The starting design is a 63-residue minibinder of three helices, modelled against a PRELI/MSF1 domain-containing protein from Panpulmonata. Its first helix lies along a largely hydrophobic surface of the target and supplies most of the interface, while the other two cover neighbouring patches. All structures and effects described here are computed predictions, and none has been tested by experiment.

Target sequence: MVVTIDFQHVFKHPLQLVVETHLTKYPNAKDKWVFKVETLERKIDLSKGVDYRRRWAFCENILPNILRQVSALNVKELILEEEAWLNIRSGHLQLKSRNITWASYARMSEESKFARADDNPNWTVFKQHGQIDINNFGPLTHLLEMFASKIINYGVQKTVRIMEELLTERAGKSDS

Starting binder sequence: EPDIPAVALFSLLFNYLSRVSDDEKDEFRKLSSIGYKILDYIINNPEGYSKETFEEFIEMLNQ

Computed backbone of the complex, before any changes:
């Protein structure tokens, strides 16, 4: 069984600025949880017009004490992976992300898209589709669905808020 | 032995919640508290779960 969460937001900023802001937003003071990002792979395919990146975000595991009893899960940091396909001609960005840490036990993933808004080419539509694989959780399934739905909704709203703040800062600099 | 996949999933969700700034302190604090209680319960009850305890967690999430 897969829990899915869909989200959409319109940034009132041009696609190029929004995409550049997303790809360069870490590290930033507004999100101290991600302390390092590494690009593992970058491939530019001129025939398909695609600029591909695969990156790892390194995040602090804030639960090390409670997980001390569970040795397989007692790690100091979490690794999340993001793959990004930038269409060089259109400027559209597609993203896929997943957890690397604990991937053999639990799988969380998301797919996201940034594209020009149909009714205003100076605005950007952001769409996100989140997935959580909750197979084999038995009686915990409903509890996991409810908890996951609440967590992801808050997290996406916070992520959008951080992006809006960065965009405001960067749009102000461009105008000056 | 704890339910490792369940502990891992709840831990990922809890860390995801902390990923962003907690400017909305009351809602963030409430979800974090519930998440910690669920995780603690799962870790300390490897032989099975009480239906009453599940209903309490569900009720907390619905508030």
């Amino acid at each position: 069984m897969v829990v899915t969460i869909d989200f959409q937001h319109v940034f009132k900023h041009p696609l190029q600025l929004v995409v550049e802001t997303h790809l360069t937003k870490y590290p930033n003071a507004k999100d101290k949880w991600v302390f390092k990002v590494e690009t593992l792979e970058r491939k530019i395919d001129l025939s398909k017009g695609v600029d591909y990146r695969r990156r790892w975000a390194f995040c602090e595991n804030i639960l090390p004490n409670i997980l001390r009893q569970v040795s397989a899960l007692n790690v100091k940091e979490l690794i999340l992976e993001e793959e990004a396909w930038l269409n060089i001609r259109s400027g559209h960005l597609q993203l896929k992300s997943r957890n690397i840490t604990w991937a053999s036990y639990a799988r969380m993933s998301e797919e996201s898209k940034f594209a020009r808004a149909d009714d205003n080419p100076n605005w950007t539509v952001f769409k996100q589709h989140g997935q959580i694989d909750i197979n084999n959780f038995g009686p915990l399934t409903h509890l996991l669905e409810m908890f996951a739905s609440k967590i992801i909704n808050y997290g996406v709203q916070k992520t959008v808020r951080i992006m809006e703040e960065l965009l405001t800062e960067r749009a102000g600099k461009s105008d000056s | 032995e704890p339910d490792i996949p369940a502990v891992a999933l709840f831990s990922l969700l809890f860390n995801y919640l902390s990923r962003v700034s907690d400017d909305e302190k009351d809602e963030f604090r409430k979800l974090s508290s519930i998440g910690y209680k669920i995780l603690d319960y799962i870790i300390n009850n490897p032989e099975g779960y009480s239906k009453e305890t599940f209903e309490e967690f569900i009720e907390m999430l619905n508030q």

In helix 1, binder Leu9, Phe10, Leu12 and Leu13 meet a patch that includes target Met108, Leu144 and Phe147. Helix 2 reaches target Ile66 and Ile151, and helix 3 rests on the target stretch from Pro139 to Lys150. Each mutant is made from the best design so far and compared with it.

Problem: Does Asn15→Tyr/Leu61→Trp strengthen the binder's hold on the target?

Solution: No, predicted binding gets weaker. In helix 1, binder Asn15 hydrogen-bonds to target Asn61 and the backbone of Ile62. Tyrosine makes neither bond and lies against target Cys59, Ile62 and Leu78. In helix 3, Trp61 stays on target Met146 and Phe147 but loses a backbone hydrogen bond to Lys150. Added bulk seems a poor exchange for these bonds, though either substitution could be responsible.

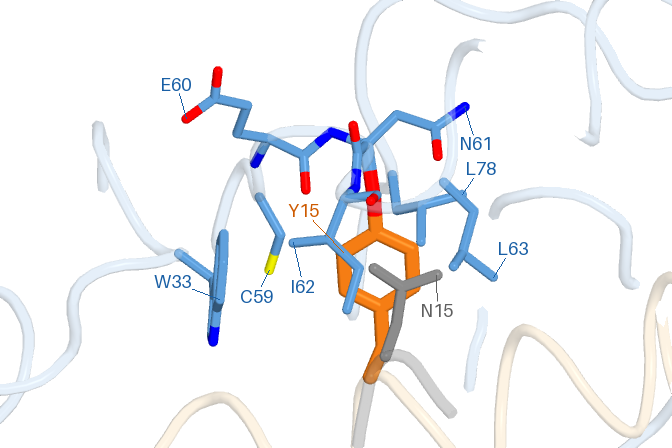
Asn15→Tyr, with the old side chain in gray, the new one in orange, and target residues including Asn61, Ile62 and Leu78 in blue. Each close-up shows one of several predicted models, with close polar atoms joined by dashes; some don't hold up in repeat predictions, and the text doesn't count them.

Problem: Is binding gained or reduced with Leu13→Phe/Asn44→Tyr?

Solution: Reduced, in the prediction. Binder Phe13 keeps the leucine's contacts with target Met108, Phe147 and Ala148 and adds Ile132 and Ile151. In helix 2, Tyr44 settles against target Gln69, which the asparagine only grazes. The added contacts do not explain the decline, but the rigid ring at position 13 may fit less comfortably than leucine.

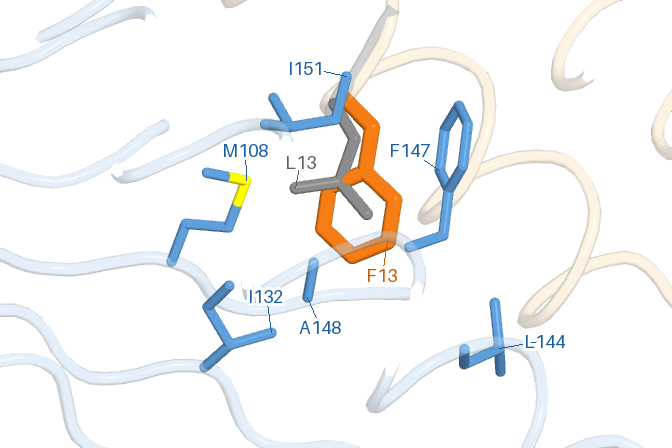
Leu13→Phe among target Met108, Ile132, Phe147 and Ile151.

Problem: If the best design so far acquires Leu13→Phe/Leu61→Gln, which way does binding move?

Solution: Downward, the model predicts. Binder Phe13 again reaches target Ile132 and Ile151. Polar Gln61 gives up the leucine's contacts with target Met146, Phe147 and Lys150, and nearby binder Phe57 and Ile58 part from target Leu143 and His142, respectively. A looser helix 3 may contribute, but its effect cannot be separated from that of Phe13.

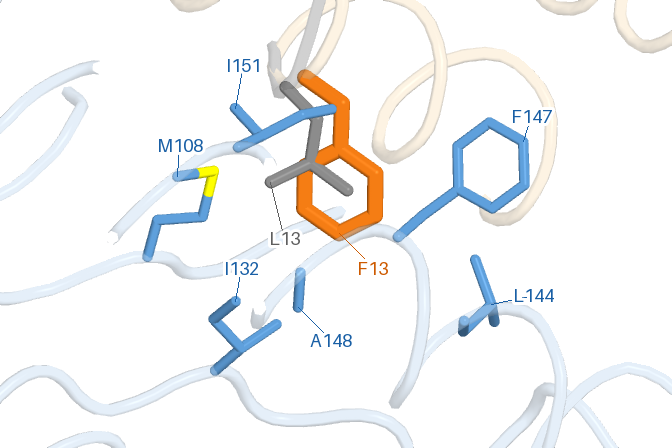
Leu13→Phe with target Met108, Leu144, Phe147 and Ala148.

Problem: What does Leu9→Gly do to binding?

Solution: Nothing notable; predicted binding holds steady. Binder Leu9 sits among target Ala106, Met108, Ile132, Phe137 and Leu144, and glycine leaves almost none of that packing. Binder Leu12 and Leu13 pick up target Ala106 and Ile132, respectively, so the neighbours may compensate. The design keeps Leu9.

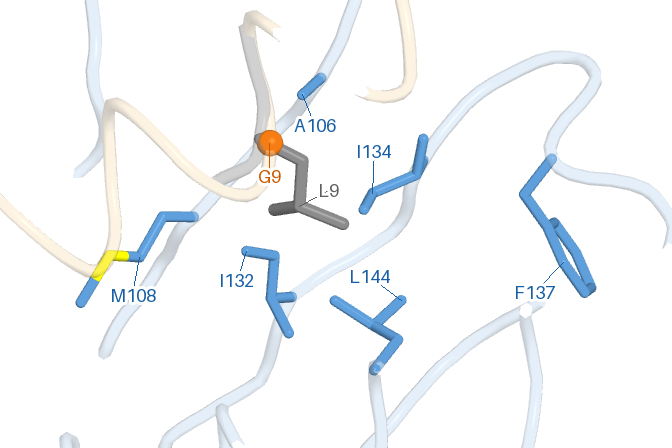
Leu9→Gly beside target Ala106, Met108, Ile132 and Phe137.

Problem: Would Ala8→Leu/Gly35→Ser make this binder worse or better at binding the target?

Solution: Far worse, by prediction. Binder Ala8 in helix 1 tucks against target Leu73, Trp102 and Tyr105, while Gly35 in helix 2 just brushes target Phe147. The mutant cannot be placed reliably on the target, so its contacts are unknown. Both substitutions enlarge very small residues, and one or both sites may lack the room.

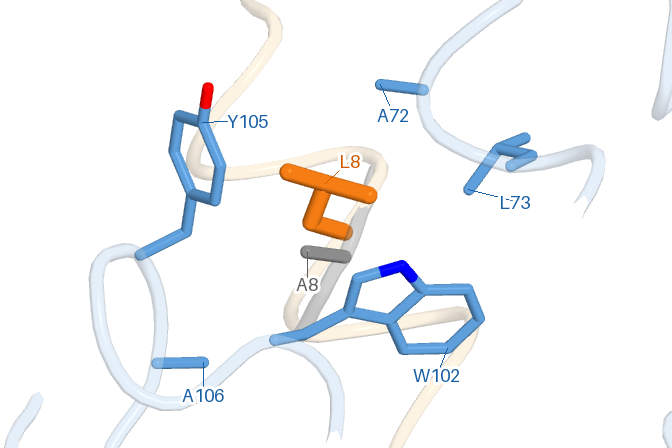
Ala8→Leu with target Leu73, Trp102 and Tyr105.

Problem: Does Ser21→Trp strengthen how the binder holds onto the target?

Solution: No, modelled binding stays roughly where it is. Binder position 21, in the loop after helix 1, only skims target Lys158 as either serine or tryptophan. The large ring apparently finds no surface to bury itself against, and it is not carried forward.

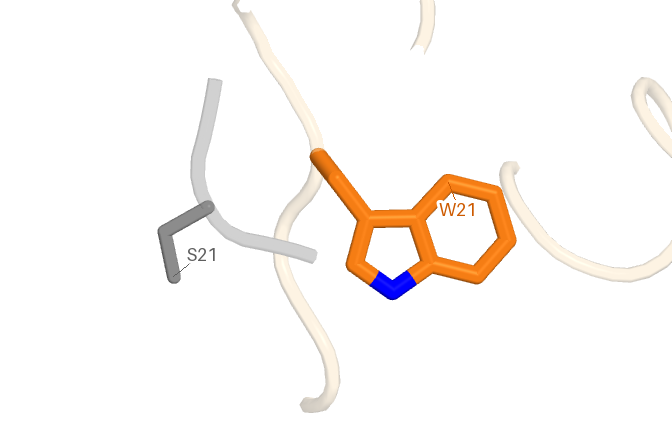
Ser21→Trp, with the old binder laid onto the new pose and no target residue near enough to draw.

Problem: Is binding gained or reduced with Pro5→Val/Ser18→Phe?

Solution: Predicted binding is sharply reduced. At opposite ends of helix 1, Val5 still meets target Phe137 and Phe18 still meets target Ile62. Elsewhere, binder Ala8 loses target Trp102, binder Leu9 loses target Met108, and helix 3 shifts some packing toward target Leu143. These modest changes hardly explain so large a drop, though proline may help set how the start of helix 1 sits.

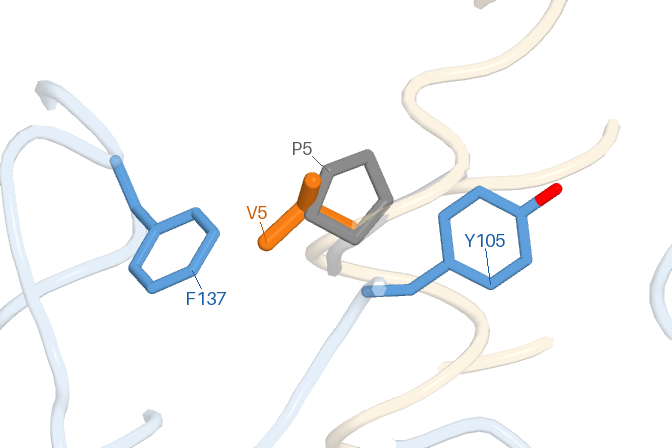
Pro5→Val next to target Tyr105 and Phe137.

Problem: Suppose the best design so far acquires Phe10→Leu/Leu12→Pro. Which direction does binding take?

Solution: Steeply downward, according to the model, which finds no dependable bound arrangement. Before the change, binder Phe10 rests on target Leu143, Leu144 and Phe147, and binder Leu12 on target Asn99, Trp102 and Met108. Proline lacks the backbone NH that a mid-helix position needs and plausibly disrupts helix 1, although losing the aromatic ring may also matter.

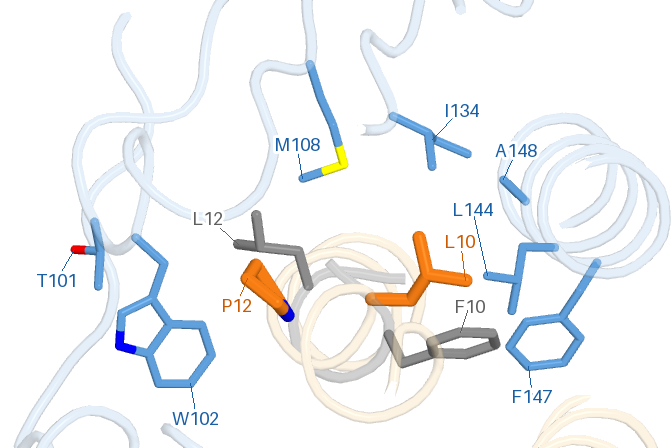
Phe10→Leu/Leu12→Pro with target Trp102, Met108, Leu144 and Phe147.

Problem: What does Ser11→Phe/Ser18→Phe do to binding?

Solution: Little; computed binding is about the same, and the starting design stays in place. In helix 1, Phe11 keeps the serine's contact with target Trp102 and extends to Leu63, Ile66, Leu67 and Leu73. Binder Phe18 remains on target Ile62. Binder Pro2 and Ile43 lose target Val70 and Ile66, respectively, perhaps cancelling the new packing. Tolerance of Phe18 here casts suspicion on Val5 in the earlier pair, unless Phe11 is masking a cost.

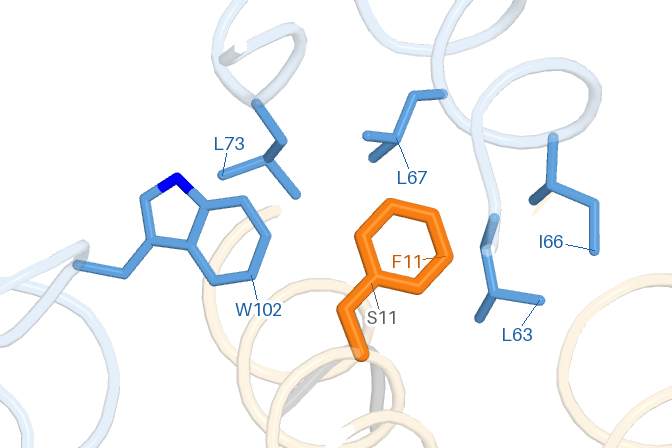
Ser11→Phe among target Leu63, Ile66, Leu67, Leu73 and Trp102.

Problem: Would Lys25→Asp make the binder worse or better at holding the target?

Solution: Far better, the model predicts. Binder Lys25, in the loop between helices 1 and 2, has no lasting contact with the target. Aspartate forms a salt bridge with target Lys158 and both touches and hydrogen-bonds to Tyr154. Reversing the charge probably turns an unfavorable approach to the target's lysine into an attraction. This mutant becomes the best design so far.

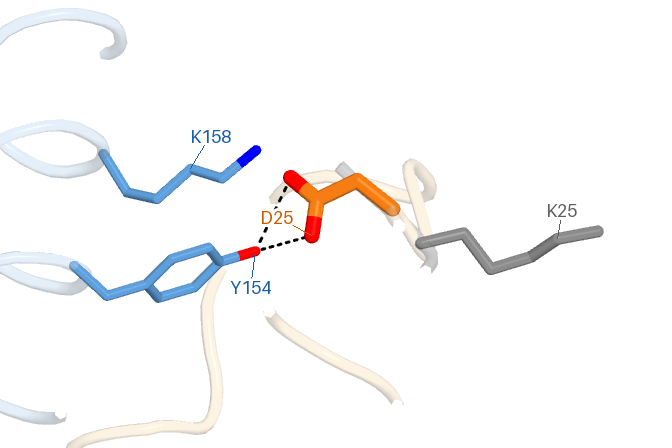
Lys25→Asp with target Tyr154 and Lys158.

Problem: Does Asp23→Phe tighten the binder's grip on the target?

Solution: No, binding is predicted to weaken. In the design carrying Asp25, the binder's loop residue Asp23 also forms a salt bridge with target Lys158, whereas phenylalanine finds no stable partner. Binder Asp22 takes up a bridge to that lysine, apparently without making good the loss, and binder Ile58 slips off target Leu143. Asp23 stays.

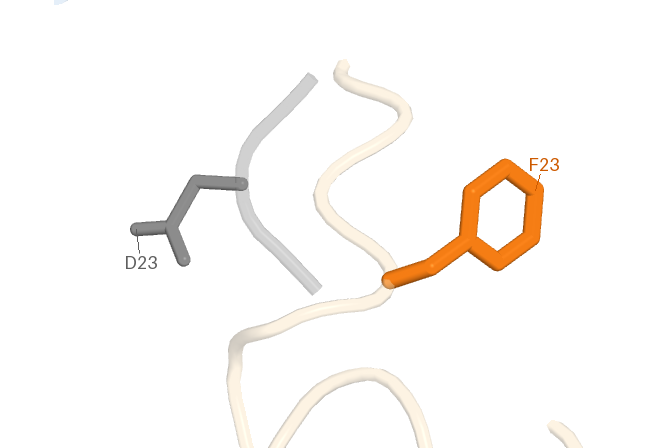
Asp23→Phe, with the old binder superimposed on the new pose and no target residue within drawing range.

Problem: If the best design so far takes on Ser11→Pro/Arg19→Glu, where does binding go?

Solution: Far downward, in the prediction. Binder Ser11 lies against target Trp102, and binder Arg19 makes only glancing contact with target Trp33. The mutant yields no trustworthy complex to compare. A proline in the middle of helix 1 is again a likely cause, but the charge reversal at the helix's end cannot be excluded.

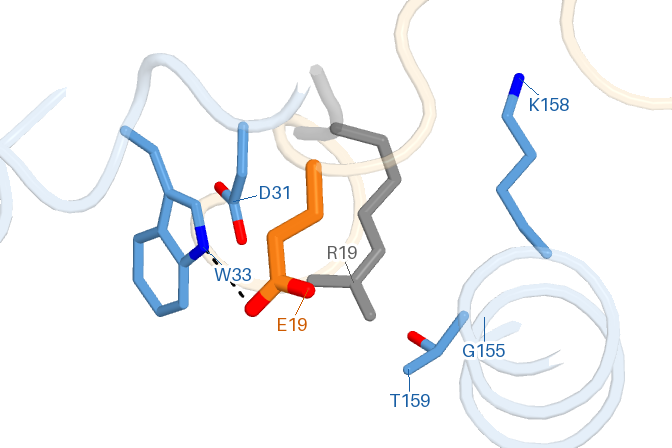
Arg19→Glu near target Asp31, Trp33, Lys158 and Thr159.

Problem: What does Phe14→Leu/Phe54→Ile do to binding?

Solution: It strengthens predicted binding. In helix 1, Leu14 keeps target Leu63 and exchanges Ile62 for Phe147. In helix 3, Ile54 touches target Pro139, Leu140 and Leu143, just as the phenylalanine does. Smaller aliphatic side chains may nest more easily against these hydrophobic surfaces, though neither substitution can be credited alone. Both join Asp25 in the best design so far.

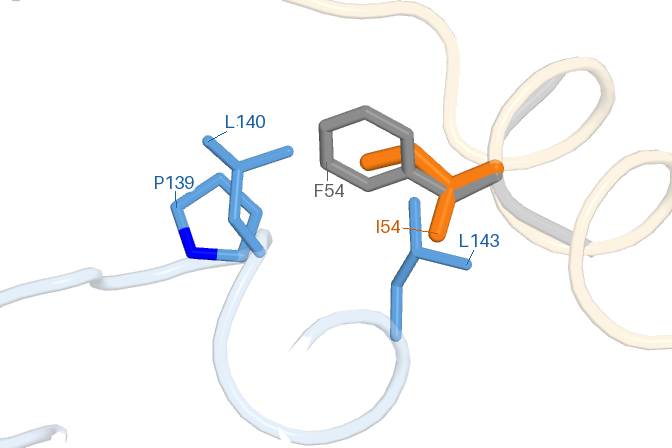
Phe54→Ile against target Pro139, Leu140 and Leu143.

Problem: Would Val20→Leu/Ile42→Arg leave the binder worse or better at binding?

Solution: Much worse, as modelled. Leu20, at the end of helix 1, retains the valine's contacts with target Gly155 and Lys158, and Arg42 in helix 2 stays on target Leu140. The unchanged partners offer no explanation. Arginine may be costly beside a hydrophobic residue, or the longer leucine may crowd the target helix.

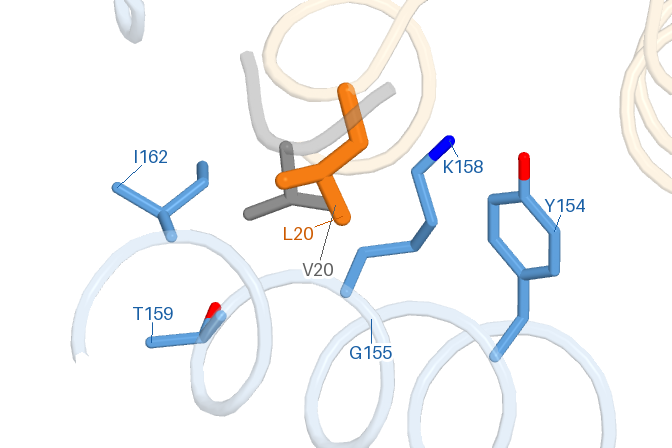
Val20→Leu beside target Tyr154, Gly155 and Lys158.

Problem: Does binding become worse or better with Ser21→Glu?

Solution: Neither, by prediction. The binder loop loses the hydrogen bond from Ser21 to target Tyr154, and glutamate merely brushes target Lys32. Meanwhile, binder Arg19 gains a hydrogen bond to target Tyr26, and binder Asp22 a salt bridge to target Lys158. These changes may balance out, and the serine is retained.

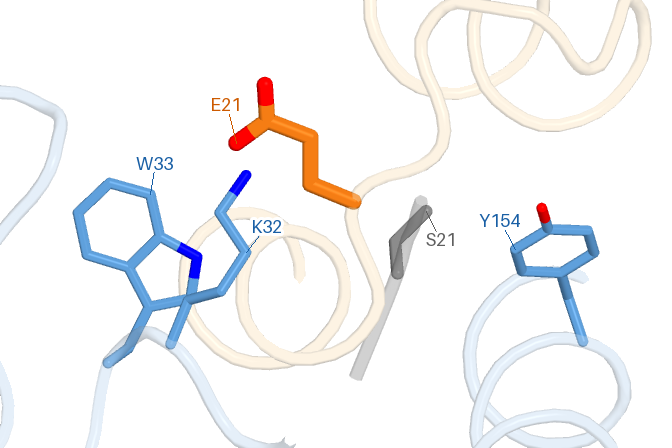
Ser21→Glu with target Lys32, Trp33 and Tyr154.

Problem: Does Val7→Ser strengthen the binder's hold?

Solution: No, expected binding stays about level. Serine gives up most of the valine's contact with target Leu73, and binder Phe28 loses target Tyr154. However, helix 1 neighbours Ile4 and Ala8 gain target Ala72 and Tyr105, respectively. The packing at position 7 seems dispensable, but with nothing gained, Val7 remains.

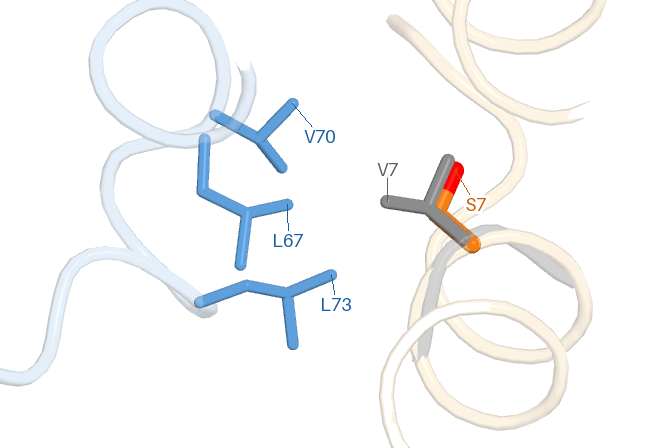
Val7→Ser near target Leu67, Val70 and Leu73.

Problem: Is binding gained or reduced with Leu13→Phe alone?

Solution: Reduced, according to the model. The ring keeps target Met108, Phe147 and Ala148 but trades Ile151 for Ile132. Binder Phe10 also loses target Leu143, and binder Leu31 loses target Ile151, which suggests that the bulkier residue disturbs the surrounding fit. Here the cost belongs to Phe13 itself, making it a likely contributor in both earlier pairs that contain it.

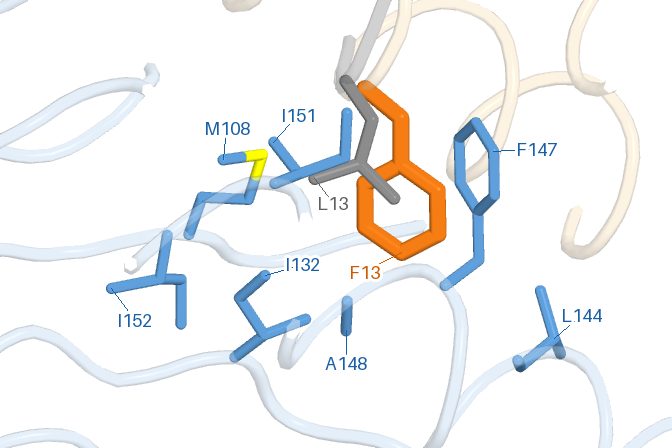
Leu13→Phe surrounded by target Met108, Ile132, Phe147, Ala148 and Ile151.

Problem: If the best design so far acquires Leu9→Phe/Asp22→Gln, which way does binding move?

Solution: Probably nowhere; the prediction stays flat. Binder Phe9 keeps all the leucine's partners and adds target Arg107 and Asp133. In the loop, where Asp22 only grazes target Arg161, glutamine touches target Lys30 and Ile162 and hydrogen-bonds to the Lys30 backbone. Binder Phe28 loses target Tyr154. As with glycine, position 9 appears tolerant of a change in size. Neither substitution is kept.

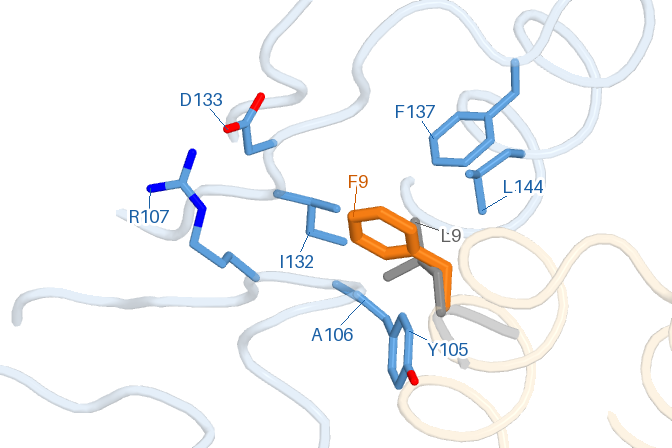
Leu9→Phe among target Ala106, Arg107, Ile132, Asp133 and Phe137.

The best design overall carries Phe14→Leu/Lys25→Asp/Phe54→Ile. It ranks far above the starting design in predicted binding, and its interface is modelled with confidence.

Final binder sequence: EPDIPAVALFSLLLNYLSRVSDDEDDEFRKLSSIGYKILDYIINNPEGYSKETIEEFIEMLNQ

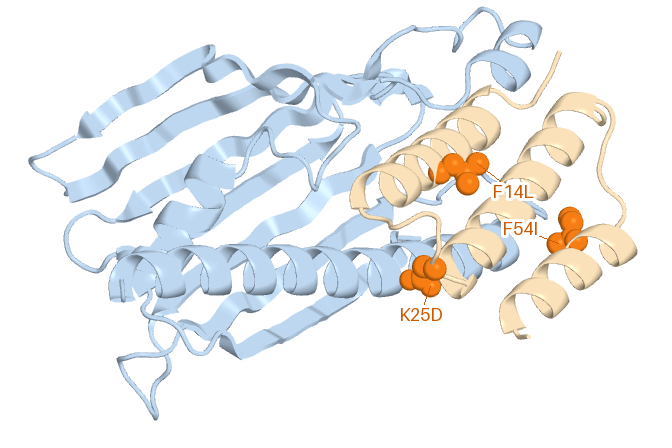
The whole final complex, with the target in pale blue, the binder in pale orange and the side chains that differ from the start as orange spheres.

Against this target, the predictions favor an unbroken first helix with a hydrophobic face. Binder Phe10, Leu12 and Leu13 cover the region around target Met108 and Phe147, and position 13 prefers leucine to phenylalanine. Leu14 and Ile54, taken together, do better than two aromatic rings. Binder Ile42, Ile58 and Leu61 extend the nonpolar contact along the target helix from Leu140 to Lys150, while binder Asn15 supplies hydrogen bonds to the target loop at Asn61 and Ile62. The clearest single preference is for negative charge facing target Lys158: aspartate at binder position 25, which also engages target Tyr154, supported by binder Asp23.

The predictions argue against proline in the middle of helix 1, enlarging binder Ala8 and Gly35, and replacing binder Pro5, Asn15, Ile42 or Leu61 in the ways tried, though all of these warnings rest on paired substitutions. Binder positions 7, 9 and 21 tolerate changes without benefit. Extra bulk repeatedly adds contacts without improving predicted binding, so what the models favor is a hydrophobic surface of well-fitted side chains with an acidic loop at its edge.